A binder for the bacterial regulatory protein ArsR faces a mixed chemical problem. The site is largely helical, and it sets leucine, valine and methionine side chains among arginines, acidic residues and a histidine. Covering the nonpolar groups releases water, but any charge buried along with them needs a new partner.

The target sequence is: MFKVLANDTRLRLLHAVVRAGEICVTDLADSLGMKPQAVSNQLQRLADLGILACRRDGKSIFYRLIDLCVMSLLDQALCLTEEASTTIRSAKTCEG

The starting antibody Fv is: VH: EVQLVESGGGLVQPDGSLRLSCAVSGYTFSIFTIMNWIRQTPGKGLEWVASVYYNGYTDYNPSVKGRITISRDGSKNTFYLQMNSLRAEDTAVYYCAKESYSRPFSLDVVWGQGTLVTVSS VL: DIQLTQSPSSLSASVGDRVTITCRASKSISPSGSRTFNWYQQKPGRAPKLLIYAASRLQSGVPSRFSGSGSGTDFTLTISSLQPEDFATYYCQQYWGLSWTFGQGTKVEIK

Predicted structure:
């Protein structure tokens, strides 16, 4: 999970999916100025990690966050990592 | 509440440099938070300048590429816009804006009050 | 990149009027991309304020007289009954992909 957060391209793709709510590979590639294959590979990695869900609609595969709870889960995982290396103030943000 | 306060604007000569700051209070950083700088020329519209993501990754408007750098000081919740080789067309009010998402899926965008940069000889 | 063109550039209206502002995208924005389409209000000397996001969703604290609609290339902001506090400049905006793009603005003035 934390390796996802370290990859610039993957994080950009994740944010673009969140901004759009749901998006197909072709539209996402166009929106980011990337090759569709590169986008597809990264989206598949996010789906394999259980972060994104996909559905097929005709010729297109659409991706979205698998659940709204994924946003909170990722934030809490990040907060726990920060708590291990930061002050008690950071721990308050994780108690939710 | 979340509050953003820009500072560092002022008068600068062409080819000069200036560093803008955006102090952010009242929020917890999230991987879905994006900090943006947007500028507005007097009497004209709005133009996006740059973004910085949670992990420090950055995106820039091509019009400012190579002259402007966005960065973050995570320990102080402060975001910076370093502007070099300034030109007359960089004269604008500069805003920082916090882009974030909440449950249920909804957008929130919080803006600062803006800081004026004037590039003039 | 997608360019946004607003219409009209300015208008004069009276309190109680219905006001409609349109925004046209230079490329068709897919249904997914419509979620990245927003409207802002800006008063003189102040920062823009988000009114509508995802083309049609009302931001918290925004009066229900504001509404948004549209998809593809054509998007509309409507104020059903103009109030004194609504005299401002309105901007459409999208953040499809990497960047934010704004329309040129529509100034709504008192008649």
């Amino acid at each position: 999970m934390f390796k996802v957060l370290a990859n610039d391209t993957r994080l950009r793709l994740l944010h673009a999916v969140v901004r759009a709510g749901e998006i197909c590979v072709t539209d996402l590639a166009d929106s980011l100025g990337m090759k569709p294959q590169a986008v597809s590979n990264q989206l598949q990695r996010l789906a394999d990690l259980g972060i994104l869900a996909c559905r097929r609609d005709g010729k297109s595969i659409f991706y979205r966050l698998i659940d709204l709870c994924v946003m909170s889960l990722l934030d809490q995982a990040l907060c726990l990592t920060e708590e291990a290396s930061t002050t008690i103030r950071s721990a308050k943000t994780c108690e939710g | 509440e979340v509050q953003l306060v820009e500072s560092g604007g002022g008068l600068v000569q062409p080819d000069g440099s200036l560093r803008l700051s955006c102090a952010v209070s009242g929020y917890t950083f999230s991987i879905f938070t994006i900090m943006n700088w947007i500028r507005q020329t007097p009497g004209k519209g709005l133009e996006w300048v740059a973004s910085v993501y949670y992990n420090g990754y950055t995106d820039y408007n091509p019009s400012v590429k190579g002259r402007i750098t966005i960065s973050r000081d995570g320990s102080k919740n402060t975001f910076y816009l370093q502007m070099n080789s300034l030109r007359a067309e960089d004269t604008a009010v500069y805003y920082c804006a916090k882009e974030s998402y909440s449950r249920p899926f909804s957008l929130d965008v919080v803006w600062g009050q803006g800081t004026l940069v004037t590039v003039s000889s | 990149d997608i360019q946004l063109t607003q219409s009209p550039s300015s208008l004069s209206a009276s309190v109680g009027d219905r006001v409609t502002i349109t925004c046209r995208a230079s490329k068709s924005i897919s249904p997914s991309g419509s979620r990245t389409f927003n409207w802002y209000q800006q008063k003189p000397g102040r920062a823009p304020k988000l009114l509508i996001y995802a083309a049609s969703r009302l931001q918290s604290g925004v009066p229900s007289r504001f509404s948004g609609s549209g998809s593809g290339t054509d998007f509309t902001l409507t104020i059903s009954s103009l109030q004194p506090e609504d005299f401002a400049t309105y901007y459409c905006q999208q953040y499809w992909g990497l960047s934010w793009t704004f329309g040129q603005g529509t100034k709504v003035e008192i008649k």

Nothing here is measured experimentally: structures and binding effects alike are computational predictions. Antibody residues carry the prefix HC (heavy chain) or LC (light chain), and residues without a prefix belong to the target. Numbering runs sequentially along each chain. Each design is built on, and compared with, the best so far, called the parent sequence.

The first design is HC p.Tyr57Asn, in CDR-H2, where the tyrosine lies against Asp8 and Arg12 and hydrogen-bonds to the latter. The prediction: no change in binding. Asparagine only grazes these two residues, and LC Leu98 loses its contact with Arg12, which suggests that the lost interactions bring little net benefit. The tyrosine stays.

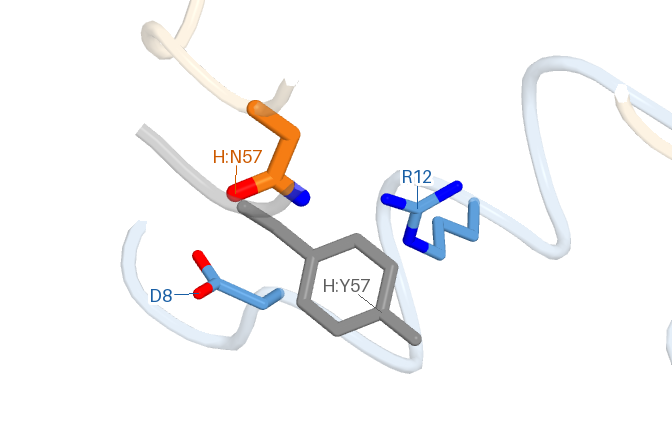
HC p.Tyr57Asn beside Asp8 and Arg12, with the old side chain in gray, the new one in orange and target residues in blue. In every panel, a dashed line is a polar contact in that particular model; only those that persist from model to model count as bonds in the text.

LC p.Gly33Leu alters a CDR-L1 glycine that has no lasting contact with the target. The substitution is predicted to stabilize the complex. Leucine rests on Ile23 and Asp27, and LC Ser32 gains a hydrogen bond to Asp27, although LC Trp96 leaves both residues and LC Thr36 leaves Arg19. The added nonpolar cover probably outweighs these losses. This design becomes the parent sequence.

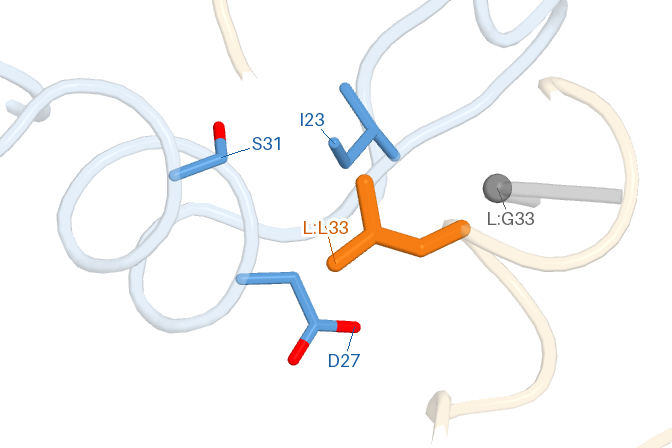
LC p.Gly33Leu with Ile23, Asp27 and Ser31.

Next door, LC p.Ser34Gly replaces a serine that also lacks a steady target partner. One would expect this variant to bind just as tightly as the parent sequence. Glycine stays clear of the target too, while LC Arg35 gains hydrogen bonds to the backbones of Ala20 and Glu22 and HC Ile31 loses Leu78. The substitution is not retained.

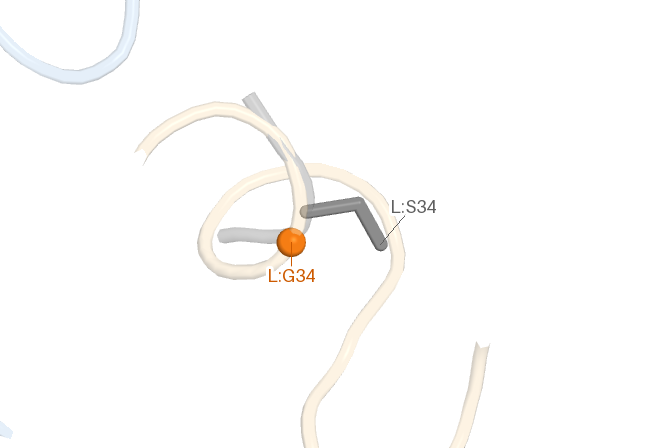
LC p.Ser34Gly, with no target residue near enough to draw.

In CDR-H3, HC p.Tyr101Trp enlarges a ring that sits against Val18 and Arg19. The computed result: no change in binding. Tryptophan meets the same two residues, so its extra surface apparently finds nothing more to cover. The parent sequence keeps tyrosine.

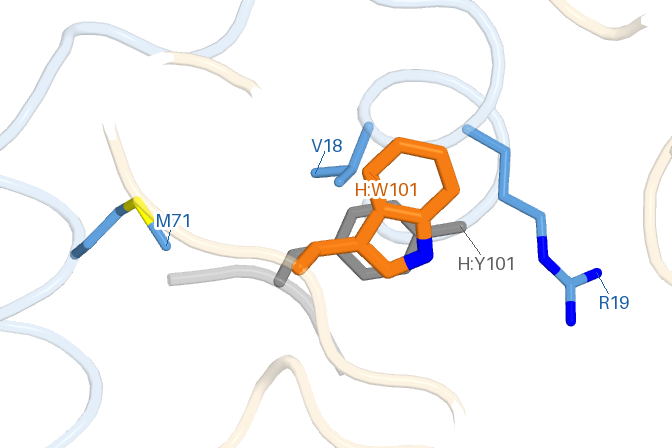
HC p.Tyr101Trp near Val18, Arg19 and Met71.

HC p.Ile31Phe/p.Thr58Pro changes two loops. The CDR-H1 isoleucine touches Leu74 and Leu78, with its backbone hydrogen-bonded to His15 and Asp75; the CDR-H2 threonine bonds through its backbone to Arg12. In the model, the pair stabilizes the complex. All these backbone bonds persist, and phenylalanine additionally reaches Leu5, Leu11 and Leu14. Fuller occupation of this leucine cluster is a plausible reason, but neither substitution is tested alone, and proline may contribute by stiffening its loop. Both are carried forward.

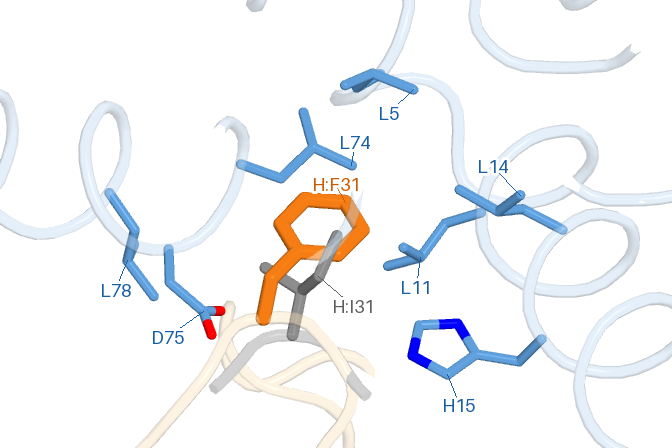
HC p.Ile31Phe among Leu5, Leu11, Leu14, His15, Leu74, Asp75 and Leu78.

HC p.Ile34Ser exchanges a CDR-H1 isoleucine that leans on His15. The variant is expected to bind about as tightly as the parent sequence. Serine merely brushes His15 and Arg19, while CDR-H2 contacts shift: HC Asn55 engages Asp8 and Leu11, and HC Tyr53 releases Leu11 and Arg12. Gains and losses may cancel. Isoleucine remains.

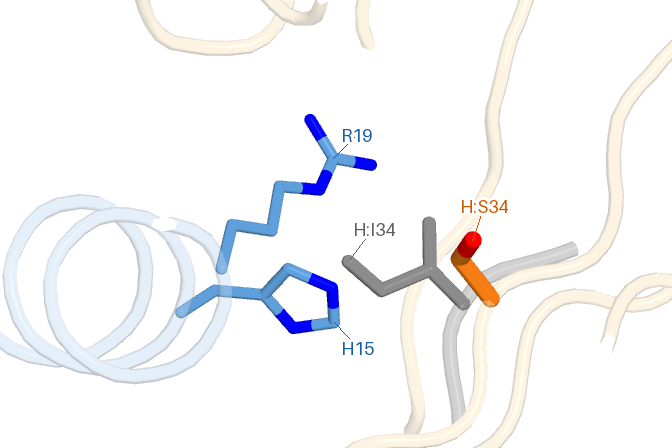
HC p.Ile34Ser with His15 and Arg19.

HC p.Ser30Lys/p.Tyr53His replaces a CDR-H1 serine in marginal contact with Asp75 and a CDR-H2 tyrosine lying across Leu11, Arg12 and His15. The prediction for the pair: no change in binding. Lysine rests against Asp75 without forming a salt bridge. Histidine gives up Arg12 but keeps Leu11 and His15, adding a hydrogen bond to the latter, so it may do much of the tyrosine's work. Neither substitution is adopted.

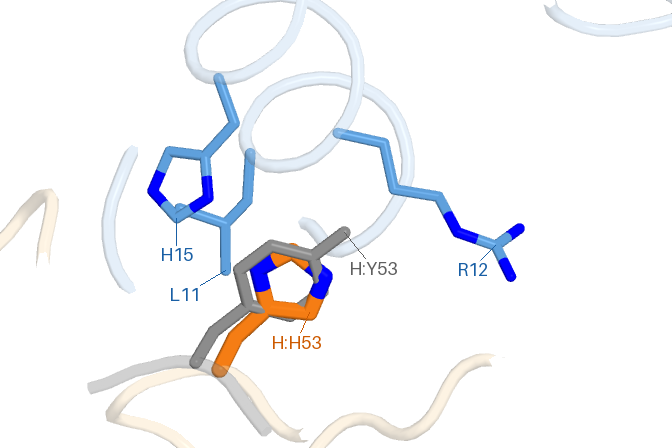
HC p.Tyr53His facing Leu11, Arg12 and His15.

HC p.Tyr53Asp acts on the same tyrosine, with its contacts to Leu11, Arg12 and His15. It is computed to destabilize the complex greatly. Aspartate makes no lasting target contact, and CDR-H1 is affected too: HC Phe31 loses Leu5 and Leu14, and HC Phe32 loses Leu14. New contacts elsewhere, including a salt bridge from HC Arg72 to Glu82, do not compensate. Taken with the histidine design, this suggests a need for a ring that spans the helix surface, which a short carboxylate cannot do. The parent sequence stands.

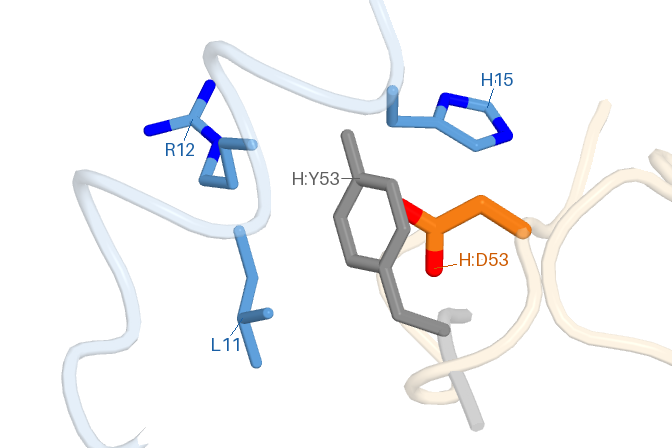
HC p.Tyr53Asp facing Leu11, Arg12 and His15.

HC p.Tyr101Asn returns to the CDR-H3 ring over Val18 and Arg19. One would expect this variant to hold the target just as tightly as the parent sequence does. Asparagine keeps only the Val18 contact. Since larger and smaller residues fare alike, the position seems permissive, and it is left as tyrosine.

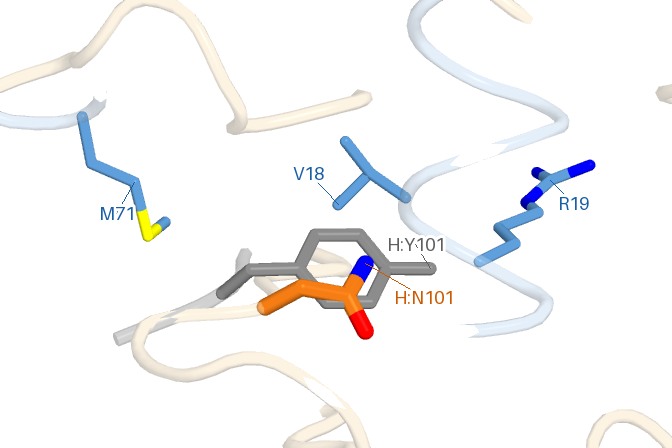
HC p.Tyr101Asn near Val18, Arg19 and Met71.

In CDR-L3, LC p.Tyr95Asp puts an acid in place of a tyrosine that lies against Arg19. The modelled result: a far worse binder. Aspartate still touches Arg19 but forms no salt bridge, and the scattered changes elsewhere do not explain so large an effect. Possibly the carboxylate sheds water for no return, since HC Glu99 already pairs with this arginine. The design is set aside.

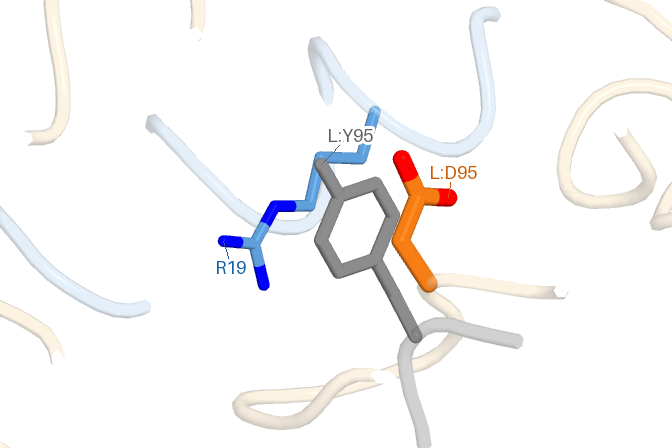
LC p.Tyr95Asp beside Arg19.

LC p.Arg35Ile replaces a CDR-L1 arginine that hydrogen-bonds to the backbone of Ala20. The substitution is predicted to destabilize the complex. Isoleucine touches Ala20, but its side chain cannot donate a hydrogen bond, and LC Ser32 loses contact with Ile23. The polar link probably helps to seat this loop at the end of the target helix. Arginine is kept.

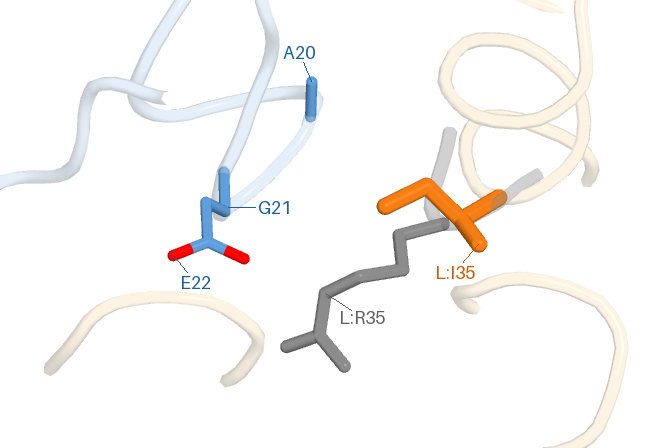
LC p.Arg35Ile with Ala20, Gly21 and Glu22.

HC p.Phe105Gly removes a CDR-H3 side chain that rests on Val18 and Gly21. One would expect the variant to bind more tightly than the parent sequence. Glycine forms a main-chain hydrogen bond with the backbone of Val18; HC Pro104 gains Met71 and HC Tyr57 gains Ala6, while HC Arg103 leaves Leu68. The ring may have been keeping the loop from a closer approach. Glycine enters the parent sequence.

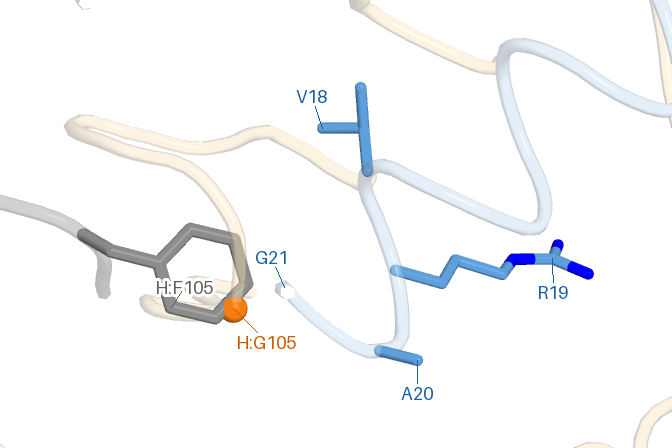
HC p.Phe105Gly near Val18, Arg19, Ala20 and Gly21, with the old binder laid onto the new pose.

HC p.Phe32Ser/LC p.Leu33Phe involves both chains. The CDR-H1 phenylalanine touches Leu14, His15, Val18, Met71 and Leu74, and the CDR-L1 leucine touches Ile23, Asp27 and Ser31. The prediction: a worse binder. HC Ser32 only skims Met71 and Asp75, and neighbouring HC Phe31 loses Leu5 and Leu11, whereas LC Phe33 keeps all the leucine's partners. Uncovering the hydrophobic patch is a likely cause, though the two effects are not separated. Neither substitution is kept.

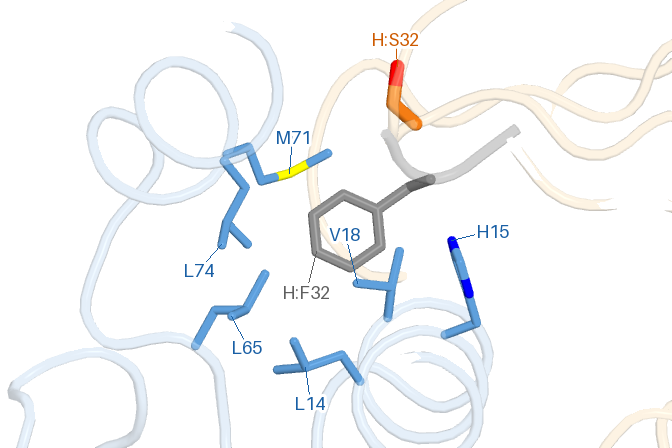
HC p.Phe32Ser among Leu14, His15, Val18, Leu65, Met71 and Leu74.

Within CDR-H2, HC p.Tyr54Phe/p.Pro58Tyr changes a tyrosine lying on Leu11 and Leu78 and a proline whose backbone bonds to Arg12. In the model, the pair leaves the stability of the complex unchanged. Phenylalanine adds Leu5 and His15, but the new tyrosine scarcely reaches Arg12 and that backbone bond disappears, as do the contacts of HC Tyr57 with Ala6. These effects may offset each other, and the parent sequence is retained.

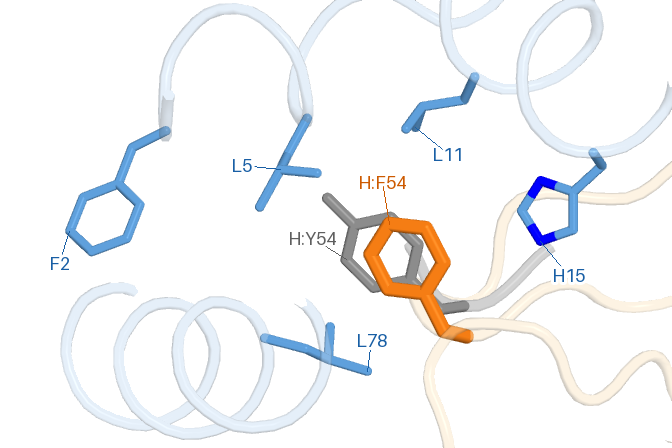
HC p.Tyr54Phe with Phe2, Leu5, Leu11, His15 and Leu78.

HC p.Pro104Leu replaces the CDR-H3 proline that sits against Leu65 and Met71. The variant is expected to bind more weakly than the parent sequence. Leucine loses both partners and only brushes Leu68, and the bond between HC Gly105 and Val18 is gone. Proline probably sets a loop shape that a more flexible hydrophobic residue cannot maintain, and it stays.

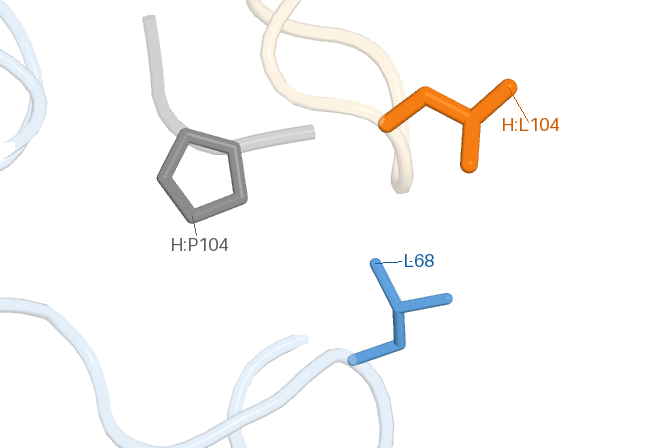
HC p.Pro104Leu near Leu68, with the old binder laid onto the new pose.

LC p.Leu33Ile swaps the leucine spanning Ile23, Asp27 and Ser31 for its isomer. The computed result: a worse binder. Of the three contacts, isoleucine keeps only Asp27. Leucine and phenylalanine, which reach all three, branch farther from the backbone, so shape seems to matter as well as hydrophobicity. Leucine is retained.

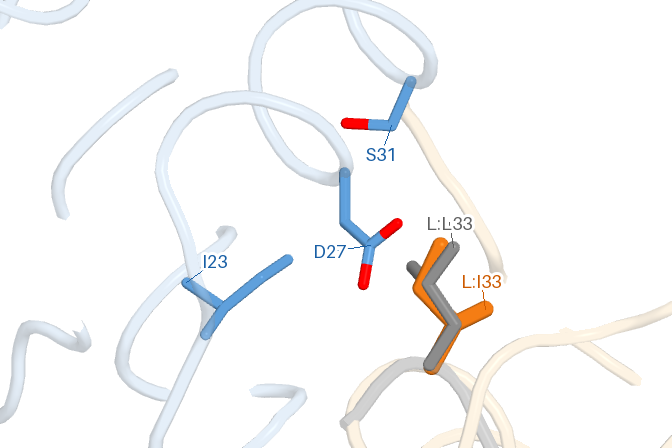
LC p.Leu33Ile with Ile23, Asp27 and Ser31.

LC p.Gly97His adds a side chain to a CDR-L3 glycine whose backbone hydrogen-bonds to Ser31. It is predicted to destabilize the complex. Histidine touches Ser31 and bonds to the backbones of Asp30 and Ser31, but among other shifts HC Tyr57 loses Ala6 and HC Asp59 no longer lies closely against Arg12. The contacts give no clear explanation; the loop may need glycine's conformational freedom. The substitution is dropped.

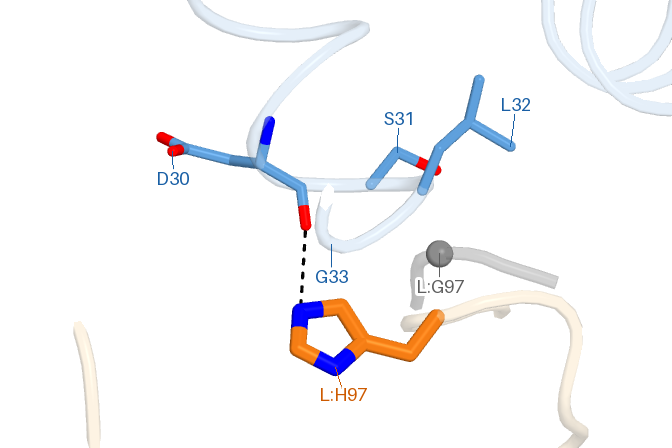
LC p.Gly97His beside Asp30, Ser31, Leu32 and Gly33.

The best design overall carries HC p.Ile31Phe/p.Thr58Pro/p.Phe105Gly and LC p.Gly33Leu. It is predicted to bind far better than the starting antibody, and its interface is modelled with confidence.

Its sequence is: VH: EVQLVESGGGLVQPDGSLRLSCAVSGYTFSFFTIMNWIRQTPGKGLEWVASVYYNGYPDYNPSVKGRITISRDGSKNTFYLQMNSLRAEDTAVYYCAKESYSRPGSLDVVWGQGTLVTVSS VL: DIQLTQSPSSLSASVGDRVTITCRASKSISPSLSRTFNWYQQKPGRAPKLLIYAASRLQSGVPSRFSGSGSGTDFTLTISSLQPEDFATYYCQQYWGLSWTFGQGTKVEIK

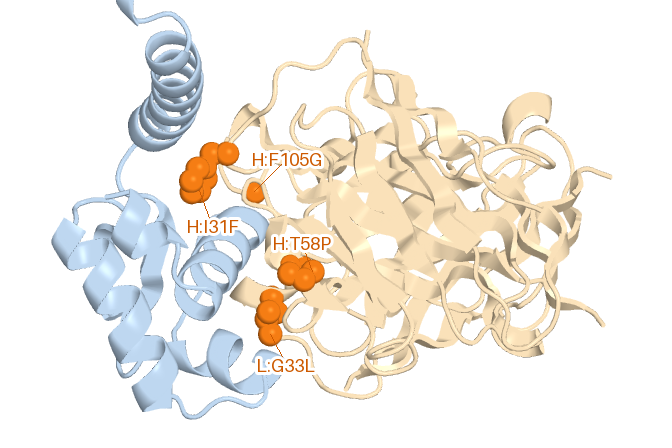
The whole final complex, with the target in pale blue, the binder in pale orange and side chains that differ from the start as orange spheres.

For this target, the predictions favor aromatic cover of the helical hydrophobic surface: HC Phe31 among the leucines, HC Phe32 over Leu14, Val18, Met71 and Leu74, and a ring at HC position 53 against Leu11 and His15. The evidence for both phenylalanines, as for HC Pro58, comes from paired substitutions. In CDR-H3 they favor a compact HC Pro104 and HC Gly105, with the backbone bonded to Val18. On the light chain they favor LC Leu33 across Ile23, Asp27 and Ser31, arginine at LC position 35, tyrosine at LC position 95 against Arg19, and glycine at LC position 97. Salt bridges from HC Asp59 to Arg12, HC Glu99 to Arg19 and HC Lys76 to Glu82 also appear in the modelled interface, though none is tested directly.

HC positions 34, 57 and 101 tolerate the replacements tried. The predictions disfavor trading a contacting ring for aspartate merely because an arginine is near, branching close to the backbone at LC position 33, and replacing the proline or glycine that appears to shape a contact loop.